# Substitutions in a nanobody directed at a pentapeptide repeat protein

The target was a pentapeptide repeat-containing protein from unclassified Candidatus Peregrinibacteria, possibly a single domain of it.

Target sequence: MDVDAFIKFIETNDVLTGKFEFCRNEDLMDLDFVNKRFVDFELRGGDYASGSFINCTFDRVLFKDLTLVGVSFGNCDFIDCKLSNVESDFSLSNCRIGHFTTTQESF

Starting nanobody, numbered sequentially along the chain: QVQLQESGGGLVQAGGSLRLSCAASGSDSSISTADWDRQAPGKQRELVATISSDGIAYYADSVKGRFTISRDNAKNTVYLQMNSLKPEDTAVYYCNALMISSSGIAKAYWGQGTQVTVSS

Modelled complex:
Amino acid sequence: MDVDAFIKFIETNDVLTGKFEFCRNEDLMDLDFVNKRFVDFELRGGDYASGSFINCTFDRVLFKDLTLVGVSFGNCDFIDCKLSNVESDFSLSNCRIGHFTTTQESF
Amino acid sequence: QVQLQESGGGLVQAGGSLRLSCAASGSDSSISTADWDRQAPGKQRELVATISSDGIAYYADSVKGRFTISRDNAKNTVYLQMNSLKPEDTAVYYCNALMISSSGIAKAYWGQGTQVTVSS
Repeated sequence: MDVDAFIKFIETNDVLTGKFEFCRNEDLMDLDFVNKRFVDFELRGGDYASGSFINCTFDRVLFKDLTLVGVSFGNCDFIDCKLSNVESDFSLSNCRIGHFTTTQESF
Repeated sequence: QVQLQESGGGLVQAGGSLRLSCAASGSDSSISTADWDRQAPGKQRELVATISSDGIAYYADSVKGRFTISRDNAKNTVYLQMNSLKPEDTAVYYCNALMISSSGIAKAYWGQGTQVTVSS
């Protein structure tokens, strides 16, 4: 997956949908998602450390096989979100958490 | 350091009941959302039940009406009451939780699993 194309996709769309895949350690650090609505969205792989999600909504979203360590979420609404094999330690400020599940594959 | 510890598994006859517990210990973090998964030998892990931060529960179709997920926030503990157990419920049951610290840091945790065996 081309990182520059993904960044342009983020920059040019307010509603984000689709399936995007990177290697787990792909450098996607310091990305800021502002005023985005994620709907039927799958993000697999990447290291998003030091990035942020501000005023975002997550509806039927999957984060899989990726790193969110050091990511901040501000003023976000997690309507339906699933984390699978995700390295965590992310911060939440003024967020609503609805249907939110986590899992880690055995072994 | 936070740990999730499952307990309450064991051997029970079909039609019986068990109550699983999942206790979070070791920090000032509290459970935000939690779920129970299970994995039978040779099968994929499947979601059994989930409970939101506001106490709304969701169940897999295979356990609806027989299992109840609940939480005790004072004890930082999540429970799974399993009634009318069937041999098909035999599996290792895992507790998973999103924990939030007093400083607002969220981290996903999972337990080591507890064996439930239902004999016919």

The site comprised the target strands Ser88–Leu92 and His99–Thr103 and the adjoining loops. The nanobody's CDR3 paired with the first strand through backbone hydrogen bonds, while CDR1, CDR2 and framework residues met the second strand and its flanks. All structures here were computed, and every gain, loss or neutral effect is likewise an estimate rather than a measurement. Each mutant was made from, and compared with, the best design so far, called the template.

## Ile105 to Arg

Changing Ile105 to Arg in CDR3 gave a better predicted binder. Isoleucine had rested against target Asp89 and Ser91. Arginine formed a salt bridge with Asp89 and a hydrogen bond to its backbone, although binder Lys107 lost its own bridge to that residue. A positive side chain probably suited this acidic spot better than a hydrocarbon. The mutant became the template.

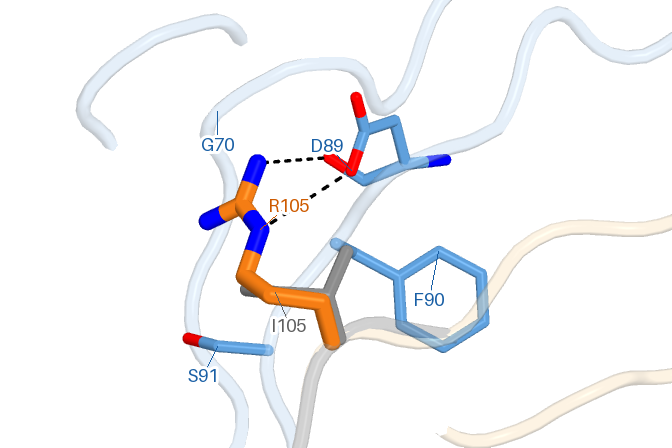
Ile105 (gray, old side chain) to Arg (orange, new), with target Asp89, Phe90 and Ser91 in blue. The close-ups each come from a single predicted structure, whose polar contacts are dashed; the discussion ignores those that don't recur across predictions.

## Ala108 to Thr

Substituting Thr for Ala108 in CDR3 left predicted binding about the same. Threonine kept alanine's contacts with target Ser88 and Thr102, and added packing and a hydrogen bond at Ser88. The extra bond may merely have replaced one to water. The template was retained.

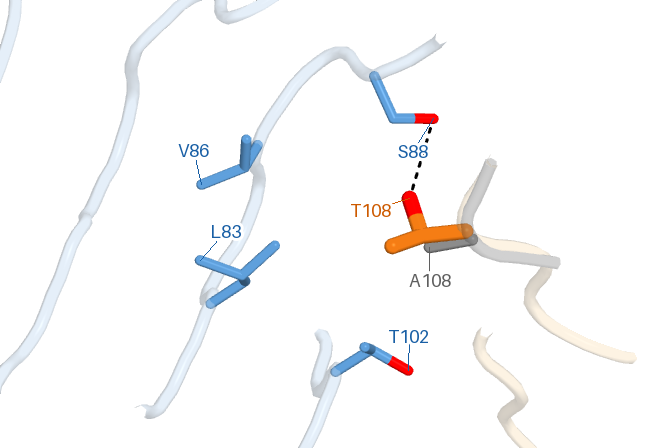
Ala108 to Thr, with target Val86, Ser88 and Thr102.

## Ser52 to Asn and Ala106 to Met

With Ser52 to Asn in CDR2 and Ala106 to Met in CDR3, the modelled interaction got weaker. Asparagine, like serine, only grazed the target. Methionine preserved alanine's contacts with target Asp89, Phe90 and Leu92, but binder Ile100 and Gly104 lost their hold on Leu92. Its bulk may have displaced the loop, though neither substitution was tested alone.

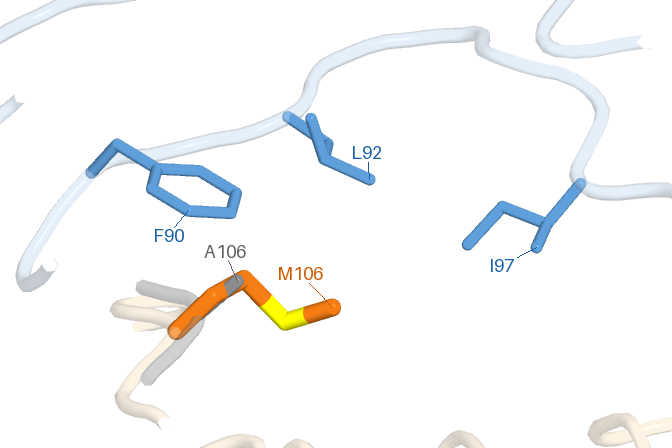
Ala106 to Met, with target Phe90, Leu92 and Ile97.

## Ala57 to Thr

Ala57 to Thr, in CDR2, made no appreciable difference to predicted binding. Neither residue touched the target consistently. Contacts gained elsewhere, by binder Arg45 and Asn96, brought no evident benefit, and the substitution was not kept.

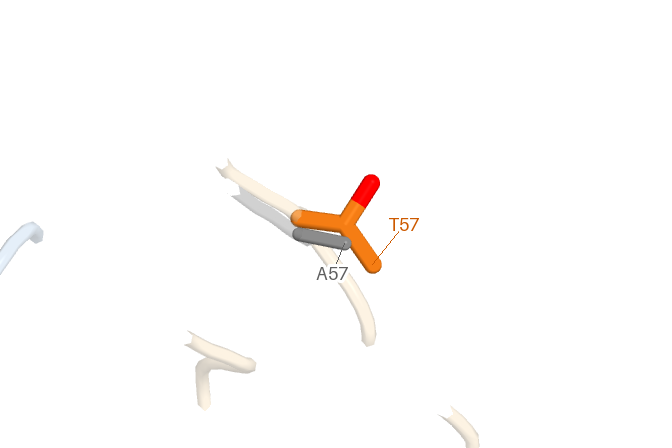
Ala57 to Thr, with no target residue near enough to draw.

## Ser32 to Gly and Tyr58 to Val

The mutant carrying Ser32 to Gly in CDR1 and Tyr58 to Val in CDR2 was about as likely to bind as the template, by the model. Glycine gave up a marginal contact with target Ile97, and valine lay against target His99 as tyrosine had. The aromatic ring thus seemed dispensable. The template stood.

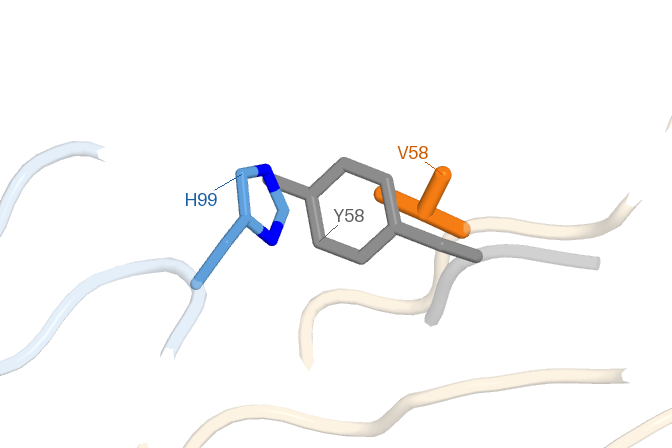
Tyr58 to Val, with target His99.

## Thr33 to Met

Replacing Thr33 in CDR1 with Met produced a far poorer predicted binder. Threonine had packed against target Phe100 and hydrogen-bonded to its backbone. Methionine reached target Ile97 and Phe100 but lost that bond. Binder Asp37 and Thr50 also parted from target Thr103 and Thr101, respectively, suggesting that the longer side chain disturbed the fit along the strand.

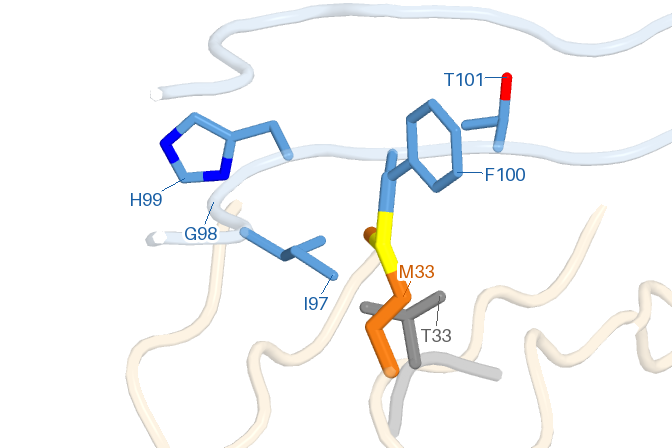
Thr33 to Met, with target Ile97 through Thr101.

## Gly104 to Ile

The Gly104 to Ile mutant, altered in CDR3, was predicted to bind worse. Isoleucine retained the backbone hydrogen bond with target Leu92 and added packing against it, so the contacts did not explain the decline. A branched residue may have strained a loop conformation that glycine adopted easily.

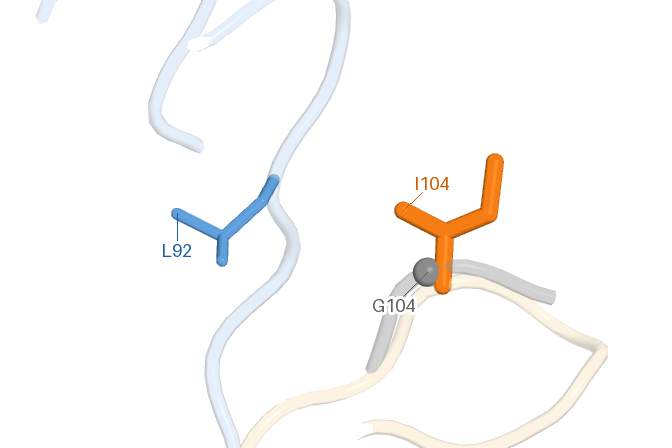
Gly104 to Ile, with target Leu92.

## Thr33 to Gln

When Thr33 was changed to Gln, the modelled interaction got much weaker. Glutamine maintained both the packing and the hydrogen bond at target Phe100, yet binder Asp37 and Thr50 again lost their contacts. Preserving the bond was insufficient, which pointed to side-chain length as the likelier problem.

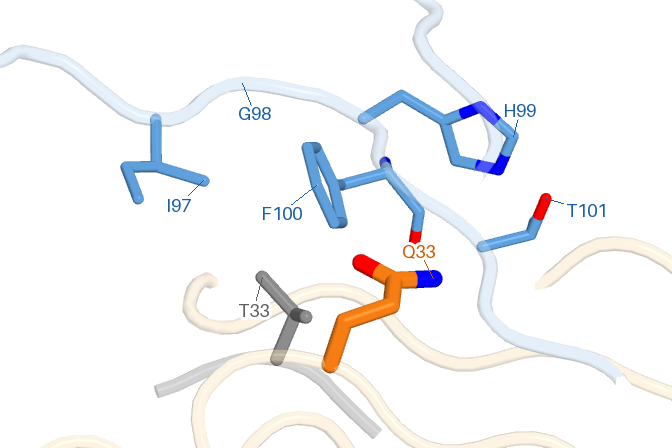
Thr33 to Gln, with target Ile97 through Thr101.

## Thr33 to Lys

Thr33 to Lys made the nanobody far less likely to bind, by the model. No reliable complex emerged, so there were no new contacts to compare with threonine's at target Phe100. Nonpolar, polar and charged replacements had all been longer than threonine, consistent with limited room here.

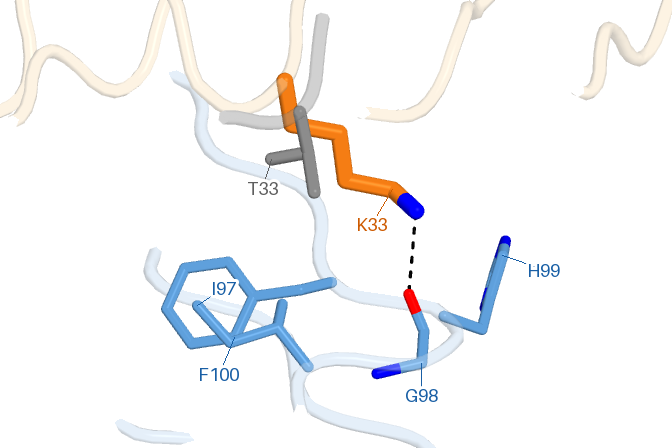
Thr33 to Lys, with target Ile97 through Phe100.

## Thr50 to Arg

With Arg in place of Thr50 in CDR2, the nanobody was predicted to bind worse. Both residues packed against target Thr101, but the mutant lost the hydrogen bonds from binder Asp35 and Asn96 to target Thr102, and from binder Asp37 to target Thr103. The large side chain probably pushed this strand away.

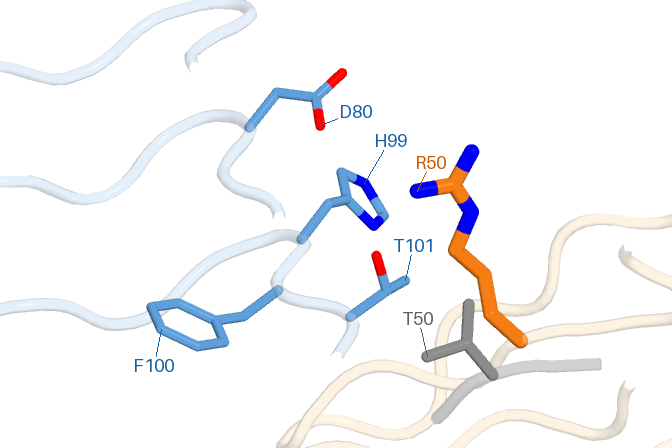
Thr50 to Arg, with target Asp80, His99, Phe100 and Thr101.

## Tyr58 to Gln and Asn96 to Ile

Combining Tyr58 to Gln with Asn96 to Ile, at the base of CDR3, yielded a poorer predicted binder. Glutamine scarcely reached target His99. Isoleucine, lacking a polar group, gave up asparagine's hydrogen bond to the backbone of target Thr102 and only brushed target Phe107. Binder Thr33, Asp37 and Arg105 also lost hydrogen bonds. The two substitutions' effects could not be separated.

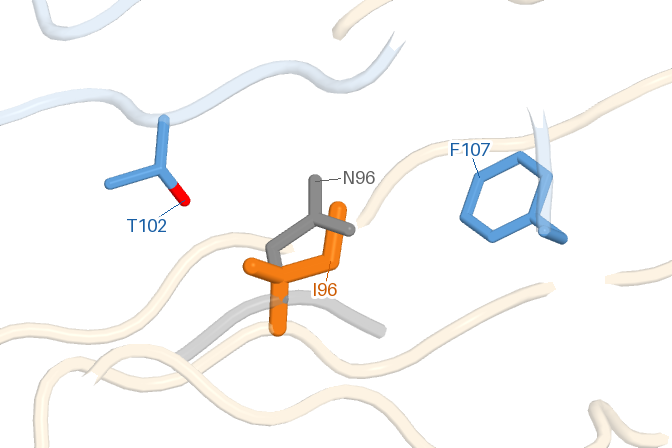
Asn96 to Ile, with target Thr102 and Phe107.

## Asp35 to Glu and Ala108 to Thr

The modelled interaction got stronger when Asp35 to Glu in CDR1 was paired with Ala108 to Thr. The nanobody also shifted on the target. Aspartate had bonded to the backbone of target Thr102, whereas the longer glutamate bonded to that of Gln104 and packed against Thr103 and Gln104. Binder Thr33 moved its hydrogen bond from target Phe100 to Thr102, and Thr108 paired with the backbone of target Ser88.

Because Thr108 alone had been neutral, Glu35 probably drove the change, although the two may have cooperated. Both were carried into the new template.

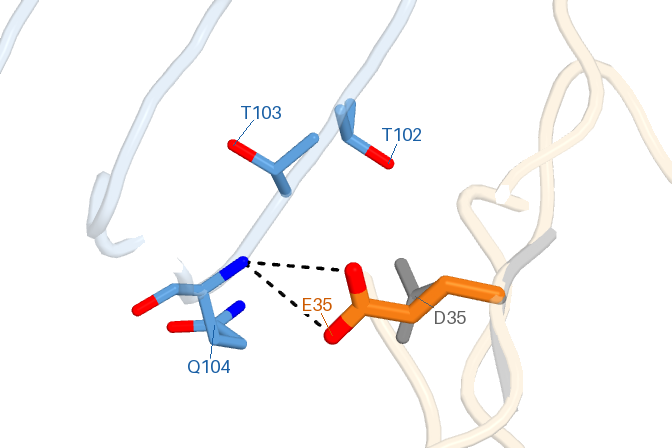
Asp35 to Glu, with the old binder laid onto the new pose, beside target Thr102, Thr103 and Gln104.

## Asp54 to Ser

Changing Asp54 in CDR2 to Ser gave a much poorer predicted binder. Aspartate had packed against target His99 and hydrogen-bonded to it, and with serine no dependable pose was found. The shorter, uncharged side chain presumably could not replace the carboxylate as a partner for histidine.

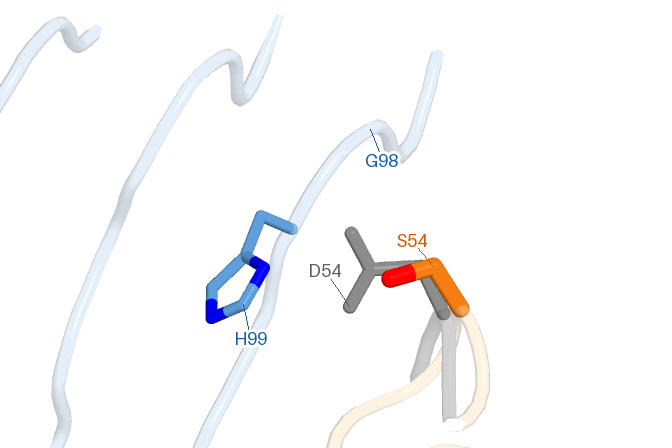
Asp54 to Ser, with target Gly98 and His99.

## Ser32 to Lys

Ser32 to Lys left the nanobody less likely to bind, by the model. Serine had only skimmed target Phe100, whereas lysine packed against target Ile97 and the pose moved. Binder Thr33 lost target Thr101 and Thr102, which binder Glu35 took over. The long side chain seemed to draw CDR1 back toward its earlier alignment.

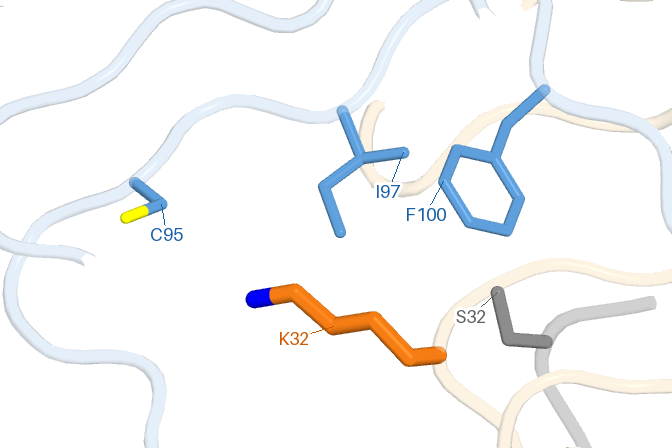
Ser32 to Lys, with target Cys95, Ile97 and Phe100.

## Tyr58 to Glu

The Tyr58 to Glu mutant was predicted to bind better. In the shifted pose, tyrosine had packed against and hydrogen-bonded to target His99. Glutamate instead lay against target Phe107, and binder Leu47 gained contact with target Thr103. The target's tail may have settled more closely, but no new salt bridge appeared, and the contacts explained the gain only partly. This mutant became the template.

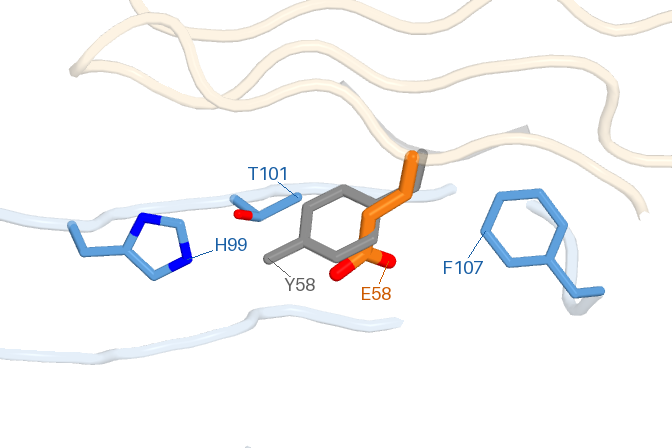
Tyr58 to Glu, with target His99, Thr101 and Phe107.

## Asp54 to His and Leu98 to Gly

Asp54 to His, together with Leu98 to Gly in CDR3, made the modelled interaction far weaker. No trustworthy pose was obtained. The mutant lacked both the carboxylate that had engaged target His99 and the leucine that had packed against target Phe90, Phe100 and Thr102. Either loss could have been responsible.

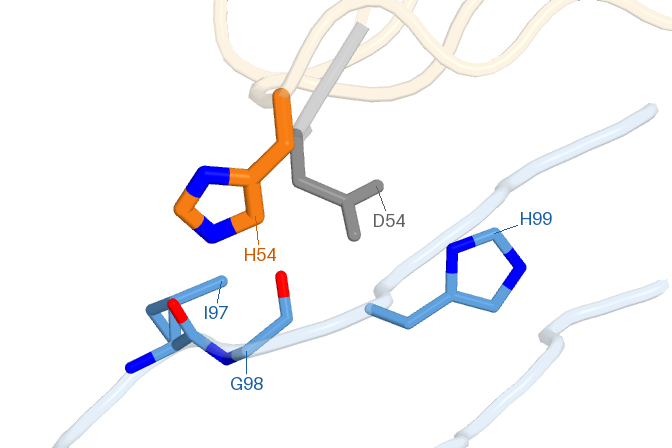
Asp54 to His, with the mutant laid onto the template's pose, beside target Ile97, Gly98 and His99.

## The resulting design

The best design carried Asp35 to Glu, Tyr58 to Glu, Ile105 to Arg and Ala108 to Thr. It was a far better predicted binder than the starting nanobody, and its interface was modelled with confidence.

Final sequence: QVQLQESGGGLVQAGGSLRLSCAASGSDSSISTAEWDRQAPGKQRELVATISSDGIAEYADSVKGRFTISRDNAKNTVYLQMNSLKPEDTAVYYCNALMISSSGRAKTYWGQGTQVTVSS

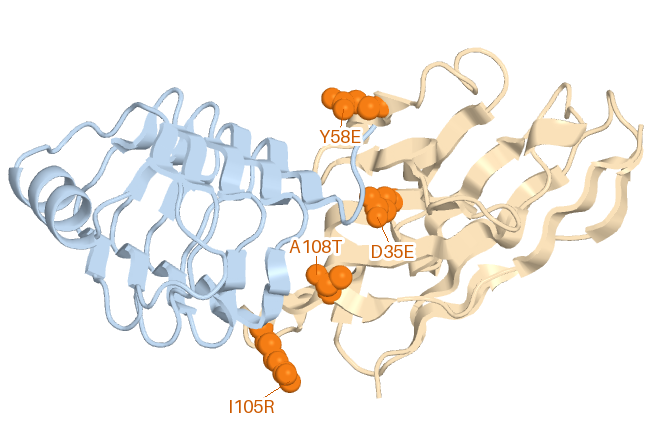
The final complex, with the target pale blue, the binder pale orange and the substituted side chains as orange spheres.

## What the predictions favored

Along target Ser88–Leu92, the predictions favored backbone pairing by binder Gly104, Ala106 and Thr108, with positive charge facing target Asp89. Binder Arg105 and Lys107 both formed salt bridges there in the final model. Binder Leu98 and Ile100 supplied hydrophobic packing against target Phe90, Phe100 and Leu92, though neither was tested alone.

Along the second strand and tail, they favored a short threonine at binder position 33, glutamate at 35 to reach the backbone of target Gln104, aspartate at 54 for target His99, and glutamate at 58 beside target Phe107.

The changes to avoid, by the model, were long side chains at binder positions 32, 33 and 50, a branched residue at 104, and loss of Asp54. An added local contact was of little predicted value when neighboring residues lost their hold on the target's strands.